# Side-chain edits in a minibinder against a Bet v I/Major latex protein domain

The target is a Bet v I/Major latex protein domain-containing protein, possibly represented here by a single domain. Its site centres on a helix near the C-terminus, together with neighbouring loops and strands. The binder has 79 residues, with two helices joined by a serine-rich loop.

Target sequence: MGVTGYSFEIESLVAADKMFKASAFDMPVLAPKLIPKVVKSAHVHGDGGVGSIKEFRLTEDMSYTYVKERIDVLDAENFVLKYSLVEGGTLGIELKSLTYQIKVDPSVNGGSVFKVAVELETMDGVEYTHEEINKKKEATVGSYKAIEAYLLSHP

Starting binder: GLDEEEKKKIKERLKTLGANIKYFLRLANSLYGSSSSSSSSSSSQFGSVSFSKEIQELLFKLAKESQKEYDELVRRLAQ

Co-folded model of the target and the binder:
Amino acid sequence: MGVTGYSFEIESLVAADKMFKASAFDMPVLAPKLIPKVVKSAHVHGDGGVGSIKEFRLTEDMSYTYVKERIDVLDAENFVLKYSLVEGGTLGIELKSLTYQIKVDPSVNGGSVFKVAVELETMDGVEYTHEEINKKKEATVGSYKAIEAYLLSHP
Amino acid sequence: GLDEEEKKKIKERLKTLGANIKYFLRLANSLYGSSSSSSSSSSSQFGSVSFSKEIQELLFKLAKESQKEYDELVRRLAQ
């Protein structure tokens, strides 16, 4: 299967600027803090802008020991983040490429909407089922709901 | 002691904490129910890593921390 994609939206009670800041800038600090059984540590290689690489080292209970994600687009004015898996995870095993684009828009009553677009290309002979794609969506939703809950608890 | 402005801020915080507790528990429960027909855990961009249980544990933890603060603030208003 060649290049494929999917998209979905996530509603949040937290304002767009706060949700964007947490998801785009704070994750290397937040992830080991919030889910230490999954994320052991994180490092930012570079100045944190476009071209920088976020490295997340995972715990020994996880299927892979690390992922590295390159920041492709970081538009703090319009709350747009685009990033790509460049090393680790299932790259070279299941995936030839994986890119996320996130745009955070304000919503009524002071919340926000995350517009998530995922593009991926699988290795030859690898095909994701509909159920597998839905589980990836659910994992992403869960991650943002964890961030939301943290922000609601620490205003 | 507490002046009226401090009492007002505490009461507003209590409303927020109460709402948060209910919300976090509702979110944590939805993670259980959403995968009842599947034998596998959720996947994420970290490969085949599943951490929906860890997110649920976090939501319960945040609800408990919110409840602790709620109880402390109720005690302060009673004094």
């Amino acid at each position: 299967m060649g290049v494929t994609g999917y998209s979905f939206e996530i509603e949040s009670l937290v304002a767009a600027d706060k949700m964007f800041k947490a998801s785009a800038f704070d994750m290397p600090v937040l992830a080991p803090k919030l889910i230490p059984k999954v994320v052991k540590s994180a490092h930012v290689h570079g100045d944190g802008g476009v071209g920088s690489i976020k490295e997340f080292r995972l715990t020994e209970d996880m299927s892979y020991t690390y992922v590295k994600e390159r920041i492709d687009v970081l538009d703090a004015e319009n709350f747009v983040l685009k990033y790509s898996l460049v090393e680790g995870g299932t790259l070279g095993i299941e995936l030839k490429s994986l890119t996320y684009q996130i745009k955070v828009d304000p919503s009524v009553n002071g919340g926000s909407v995350f517009k998530v677009a995922v593009e991926l290309e699988t290795m030859d002979g690898v095909e994701y089922t509909h159920e597998e794609i839905n589980k990836k969506k659910e994992a992403t939703v869960g991650s943002y709901k964890a961030i939301e809950a943290y922000l609601l608890s620490h205003p | 002691g507490l002046d009226e402005e401090e009492k007002k801020k505490i009461k507003e915080r209590l409303k927020t904490l109460g709402a948060n507790i209910k919300y976090f528990l509702r979110l944590a429960n939805s993670l259980y129910g959403s995968s009842s027909s599947s034998s596998s855990s959720s996947s994420s961009q970290f490969g085949s890593v599943s951490f929906s249980k860890e997110i649920q544990e976090l939501l319960f933890k945040l609800a408990k921390e919110s409840q602790k603060e709620y109880d402390e603030l109720v005690r302060r208003l009673a004094q």

All structures and changes in binding described here come from computational prediction, with no laboratory measurement. Each variant is made from, and compared with, the best design so far, called the incumbent. Edited positions always belong to the binder.

## G47D

Loop residue G47 has no persistent target contact. The variant ranks about level with the starting design. In a shifted pose D47 only grazes target M62, apparently giving the carboxylate little to do.

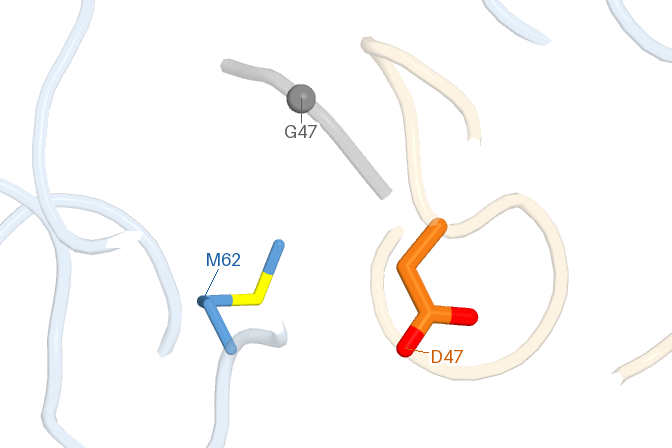
G47D near target M62, with the old binder overlaid on the new pose; in close-ups, old side chains are gray, new ones orange and target residues blue. Throughout, dashed lines are the polar contacts of just the one model drawn; the text goes by what most predictions agree on, which may be fewer bonds.

## S40Y/S42A/Q45I/I55S

In the loop, S40 skims target K135, S42 skims K135 and E138, and Q45 lies loosely by V67, E69, L98 and Y100. I55, in helix 2, packs against target G142. The result is a large predicted loss. The pose moves, with Y40 on target M62 and I45 on M27 and F56, but S55 hardly reaches the target helix and binder L58 leaves target A146. Poorer helix packing may outweigh the new loop contacts.

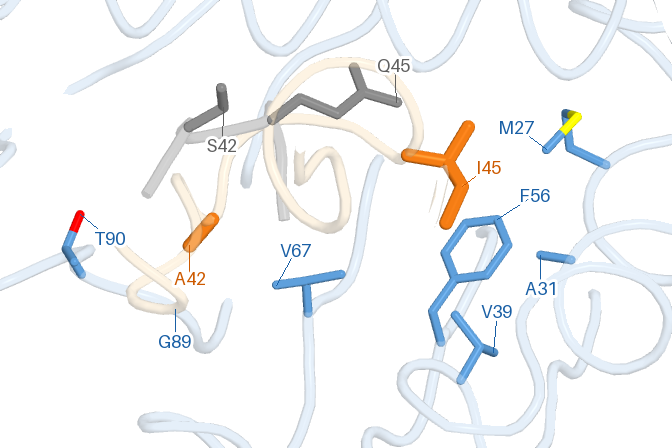
Q45I and S42A with target M27, F56, V67 and T90, the old binder overlaid on the new pose.

## S52F

S52, in helix 2, makes no lasting target contact. This edit is expected to enhance affinity, and the variant becomes the incumbent. F52 packs against target E138 and A139. As the pose adjusts, binder F51 reaches target S143, and binder E54 gains packing on target I35 and a hydrogen bond to the K37 backbone. The ring probably covers helix surface that serine is too small to reach.

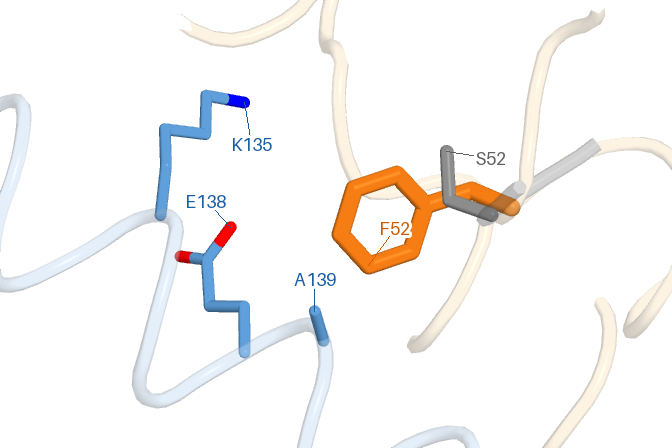
S52F with target K135, E138 and A139.

## S30R

S30, in helix 1, has no stable partner on the target. Predicted binding is essentially unchanged. R30 finds no partner either, and the edit is not kept.

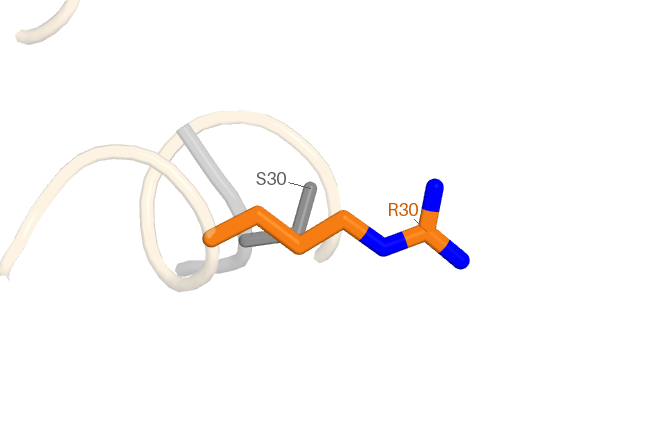
S30R, with no target residue near enough to draw.

## F46T/S48Q/F51V/L59G

Loop residues F46 and S48 brush target M62, and F46 also Y64. In helix 2, F51 packs against target I35, V38, A139 and S143, while L59 grazes A149. The variant ranks far worse and cannot be placed confidently. Valine may underfill the ring's space and glycine may weaken the helix, though the effects cannot be separated.

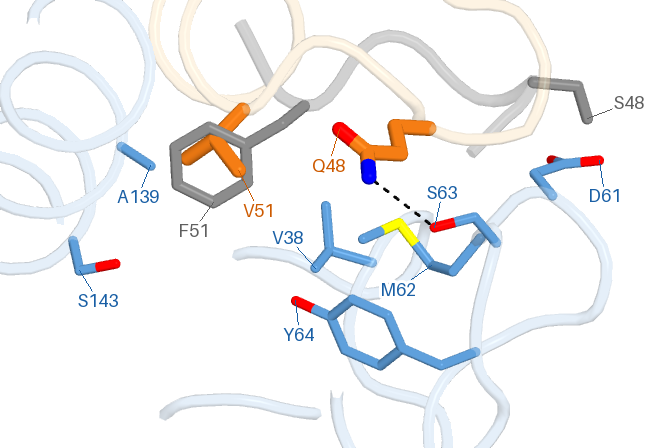
F51V and S48Q with target V38, M62, Y64, A139 and S143.

## S34W/Q45H/I55S/L62W

S34 in helix 1 and Q45 in the loop lack steady contacts, whereas I55 and L62 in helix 2 rest on target G142 and A149, respectively. A large loss is predicted, with no reliable pose. Shrinking one packing residue while enlarging another plausibly spoils the fit between helices.

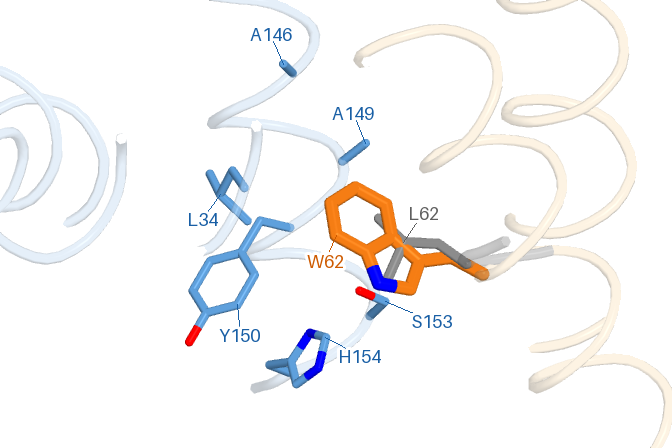
L62W with target L34, A146, A149, Y150 and S153.

## G47D

In the S52F incumbent, loop residue G47 lightly touches target D61 and M62. The ranking hardly moves. D47 lies near target K135, K136 and A139 but forms no salt bridge, which may explain why the charge adds nothing.

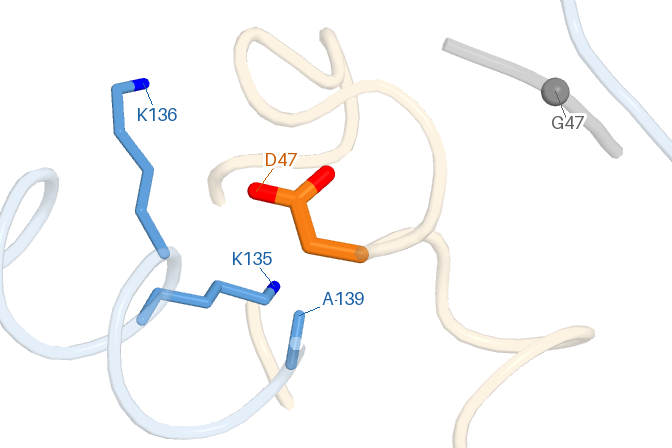
G47D with target K135, K136 and A139, the old binder overlaid on the new pose.

## R13W/G33E/G47F/L58R

In helix 1, R13 grazes target S153 and P155, and G33 has no regular contact. Loop residue G47 skims target D61 and M62, and L58 in helix 2 packs against L34 and A146. These edits are expected to reduce affinity sharply, and no dependable pose emerges. Placing a charge in the nonpolar seat of L58 is one likely cause.

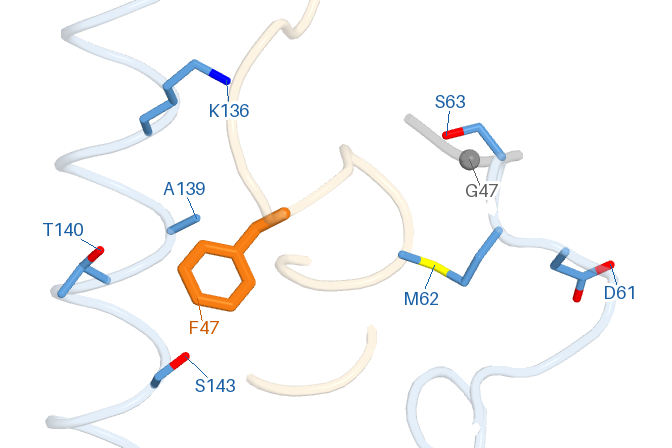
G47F with target D61, M62, K136 and A139, the variant overlaid on the earlier pose.

## L59D

L59, in helix 2, makes only glancing contact with target A149. Its replacement brings a large predicted loss and leaves the pose uncertain. So small a contact does not explain this. The leucine may support the binder's own fold, which aspartate, charged and poor at forming helices, could disturb.

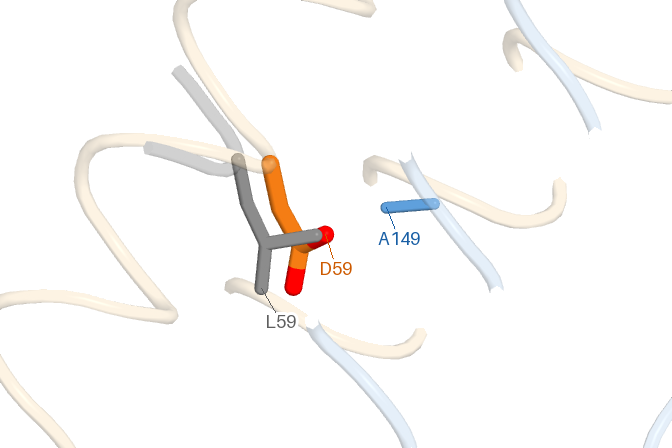
L59D beside target A149.

## G33R/Q45F/S48Y/F51L

G33 in helix 1 and Q45 in the loop have no steady partners, and loop residue S48 brushes target M62. F51 in helix 2 spans target I35, V38, A139 and S143. The variant ranks worse. F45 gains target M27 and I35 in a shifted pose, but L51 retains only I35 and V38, and binder E54 loses I35 and K37. Leucine may be too small to bridge across to the target helix.

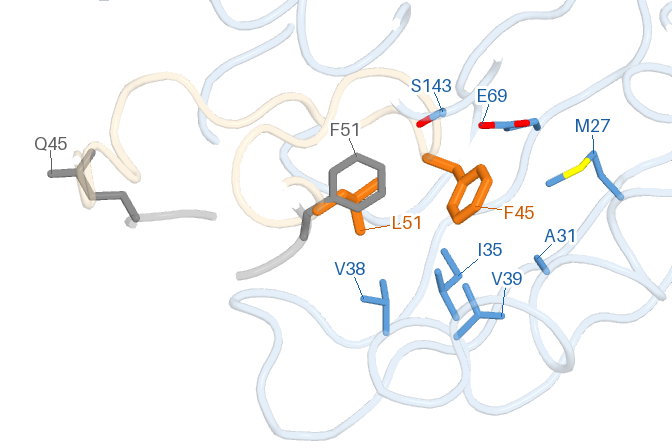
F51L and Q45F with target M27, I35, V38 and S143.

## S50L

S50, early in helix 2, has no consistent target contact. The edit is predicted to be neutral. L50 packs against target D61, a charged loop residue that probably offers little hydrophobic reward.

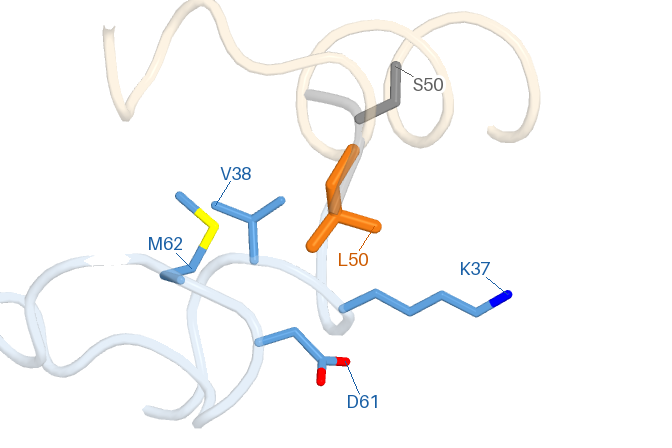
S50L with target K37, V38, D61 and M62.

## N20I/S40D/Q45R/I55K

N20 in helix 1 hydrogen-bonds to the backbone of target L152, loop residues S40 and Q45 have no fixed partners, and I55 in helix 2 covers target G142. The variant ranks far below the incumbent and has no trustworthy pose. Isoleucine cannot make the side-chain hydrogen bond, and lysine likely suits the close approach to G142 poorly, but neither is tested alone.

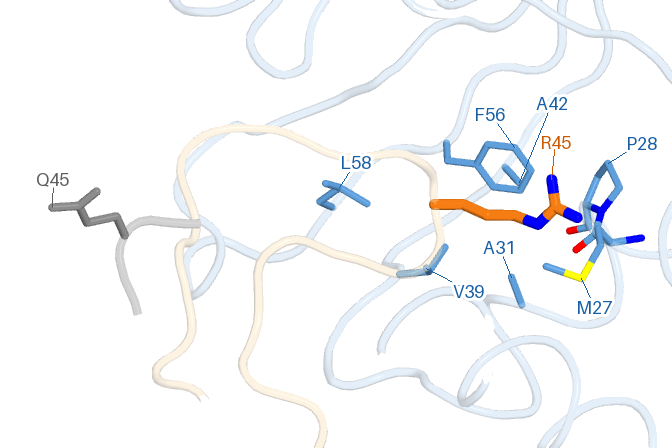
Q45R with target M27, V39, F56 and L58, the variant overlaid on the earlier pose.

## F51R

The F51 ring in helix 2 lies between target I35 and V38 on one side and A139 and S143 on the other. Arginine here is expected to reduce affinity. The pose shifts and R51 packs only against V38, suggesting that a flexible, charged chain cannot replace the broad nonpolar ring.

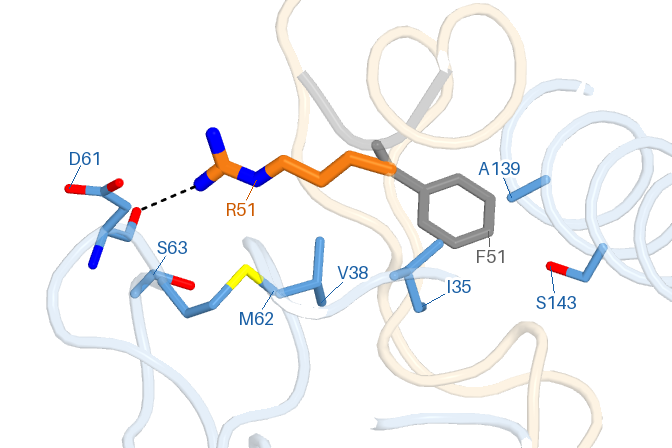
F51R with target I35, V38, A139 and S143.

## F24L/G33K/V49A/E54A

F24 in helix 1 packs against target A149 and L152, while G33 (helix 1) and V49 (helix 2) lack stable contacts. E54 in helix 2 touches target I35, K37 and V38 and hydrogen-bonds to the K37 backbone. Neither gain nor loss is predicted. L24 keeps only A149 and A54 only I35, so the missing contacts seem dispensable, or are offset by new ones such as binder F46 on target V38.

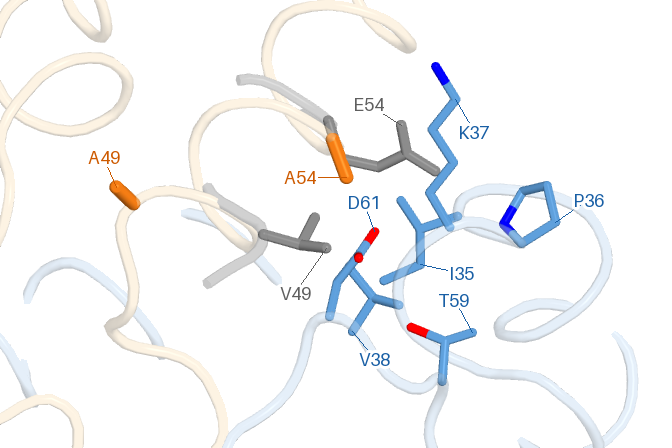
E54A and V49A with target I35, K37, V38 and D61.

## Q45E/G47M/E54Q/L58R

In the loop, Q45 has no steady partner and G47 skims target D61 and M62. In helix 2, E54 lies on target I35, K37 and V38, and L58 on L34 and A146. The predicted loss is large. In the altered pose E45 forms a salt bridge with target K136, M47 packs on K135 and A139, and Q54 keeps the K37 backbone bond. However, R58 loses target A146 and bonds to the K33 backbone, and binder E57 loses its salt bridge to target K37. Loop gains again seem unable to repay disruption along helix 2.

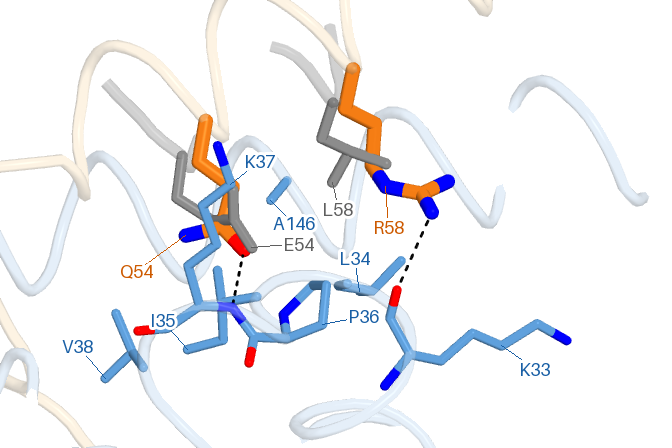
E54Q and L58R with target K33, L34, I35, K37 and A146.

## S40T/F46A/F51E/I55G

Loop residue S40 has no lasting contact, and F46 brushes target M62 and Y64. In helix 2, F51 occupies the target patch around I35 and A139, and I55 covers G142. The variant ranks far worse. The binder repositions, with E51 pairing with target K136 and Y100, G55 scarcely reaching G142, and binder F52 leaving target E138 and A139. The new polar bonds probably cannot replace the nonpolar packing.

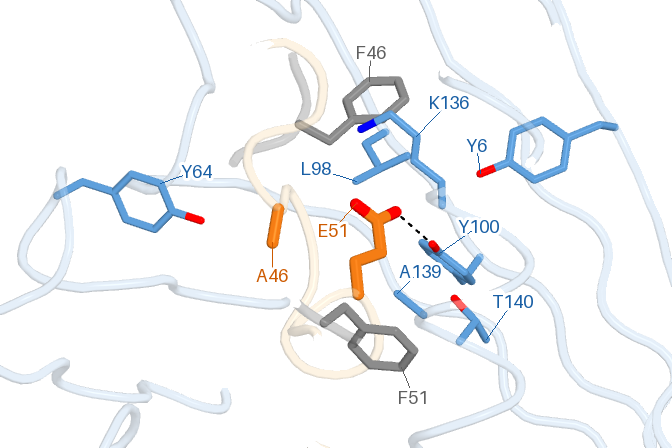
F51E and F46A with target Y64, Y100, K136 and A139, the old binder overlaid on the new pose.

## F24Q/S42A/F46K/E57M

F24 in helix 1 rests on target A149 and L152. In the loop, S42 has no steady contact and F46 grazes target M62 and Y64, while E57 in helix 2 forms a salt bridge with K37. Affinity is expected to fall steeply. Q24 keeps only target A149, K46 skims D61, M57 has no partner, and binder E54 loses its K37 backbone bond. Losing the salt bridge and making position 24 polar may both contribute.

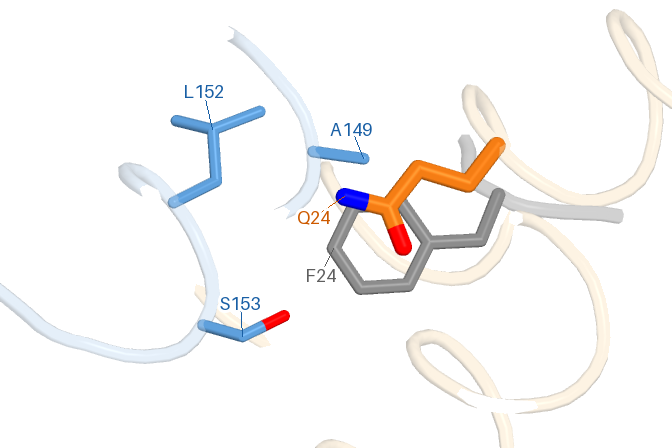
F24Q with target A149, L152 and S153.

## S30R/L31F/E54S/S66L

S30 and L31 in helix 1 and S66 in helix 2 have no persistent contacts, and E54 in helix 2 engages target I35, K37 and V38. Together the edits give a predicted gain, and all pass into the new incumbent. R30 forms a salt bridge with target E138, F31 packs against V141 and G142, L66 reaches S153, and S54 retains I35. Binder N20 loses its bond to target L152. Wider coverage of the target helix is the likely benefit. S30R is neutral alone, so any contribution from it presumably depends on the accompanying edits.

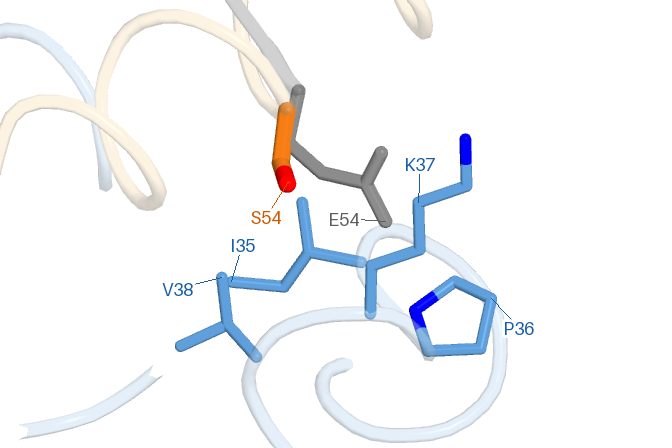
E54S with target I35, P36, K37 and V38.

## G47D

Loop residue G47 now lies loosely against target K135 and A139. The variant ranks about the same as the incumbent, which is retained. D47 only grazes these residues and target Y64, again without a salt bridge.

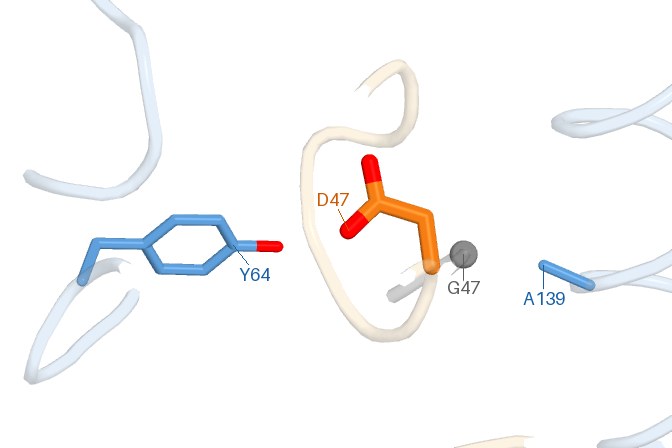
G47D with target Y64 and A139.

## The resulting design and the target's preferences

The best design overall is S30R/L31F/S52F/E54S/S66L, which ranks better than the start and has a confidently predicted interface.

Final binder: GLDEEEKKKIKERLKTLGANIKYFLRLANRFYGSSSSSSSSSSSQFGSVSFFKSIQELLFKLAKELQKEYDELVRRLAQ

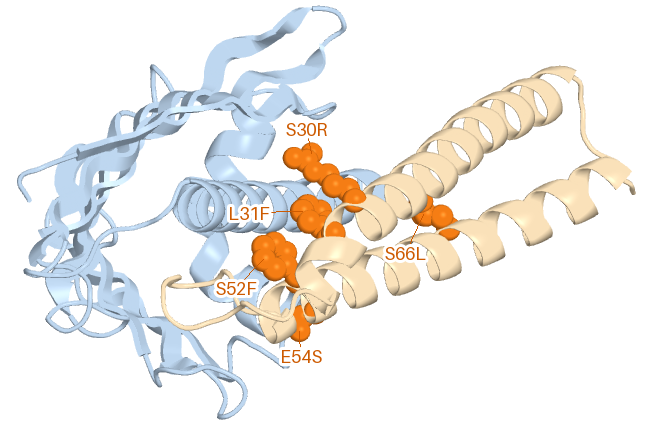
The final complex, with the target pale blue, the binder pale orange and side chains that differ from the start as orange spheres.

The predictions favor nonpolar coverage of the target helix from E138 to S153, where small residues allow a close approach. Single edits support phenylalanine at binder position 51, bridging target I35 to A139 and S143, and at 52, over E138 and A139. Combined variants, less decisively, favor aliphatic I55, L58 and L62 against target G142, A146 and A149, respectively. Binder F31 and L66 extend this surface, and position 24 appears to accept leucine as well as phenylalanine.

Polar contacts border the modelled patch: binder Y23 hydrogen-bonds to target K145 and E148, binder R30 pairs with target E138, and binder E57 with target K37. Binder position 54 can be small. The binder's loop makes backbone bonds to target Y64 in the final model, but no variant with a loop edit ranks better.

The predictions disfavor charged or smaller side chains at binder positions 51 and 55, arginine at 58, and aspartate at 59, even though L59 hardly meets the target. Above all, they argue against trading helix packing for extra loop contacts.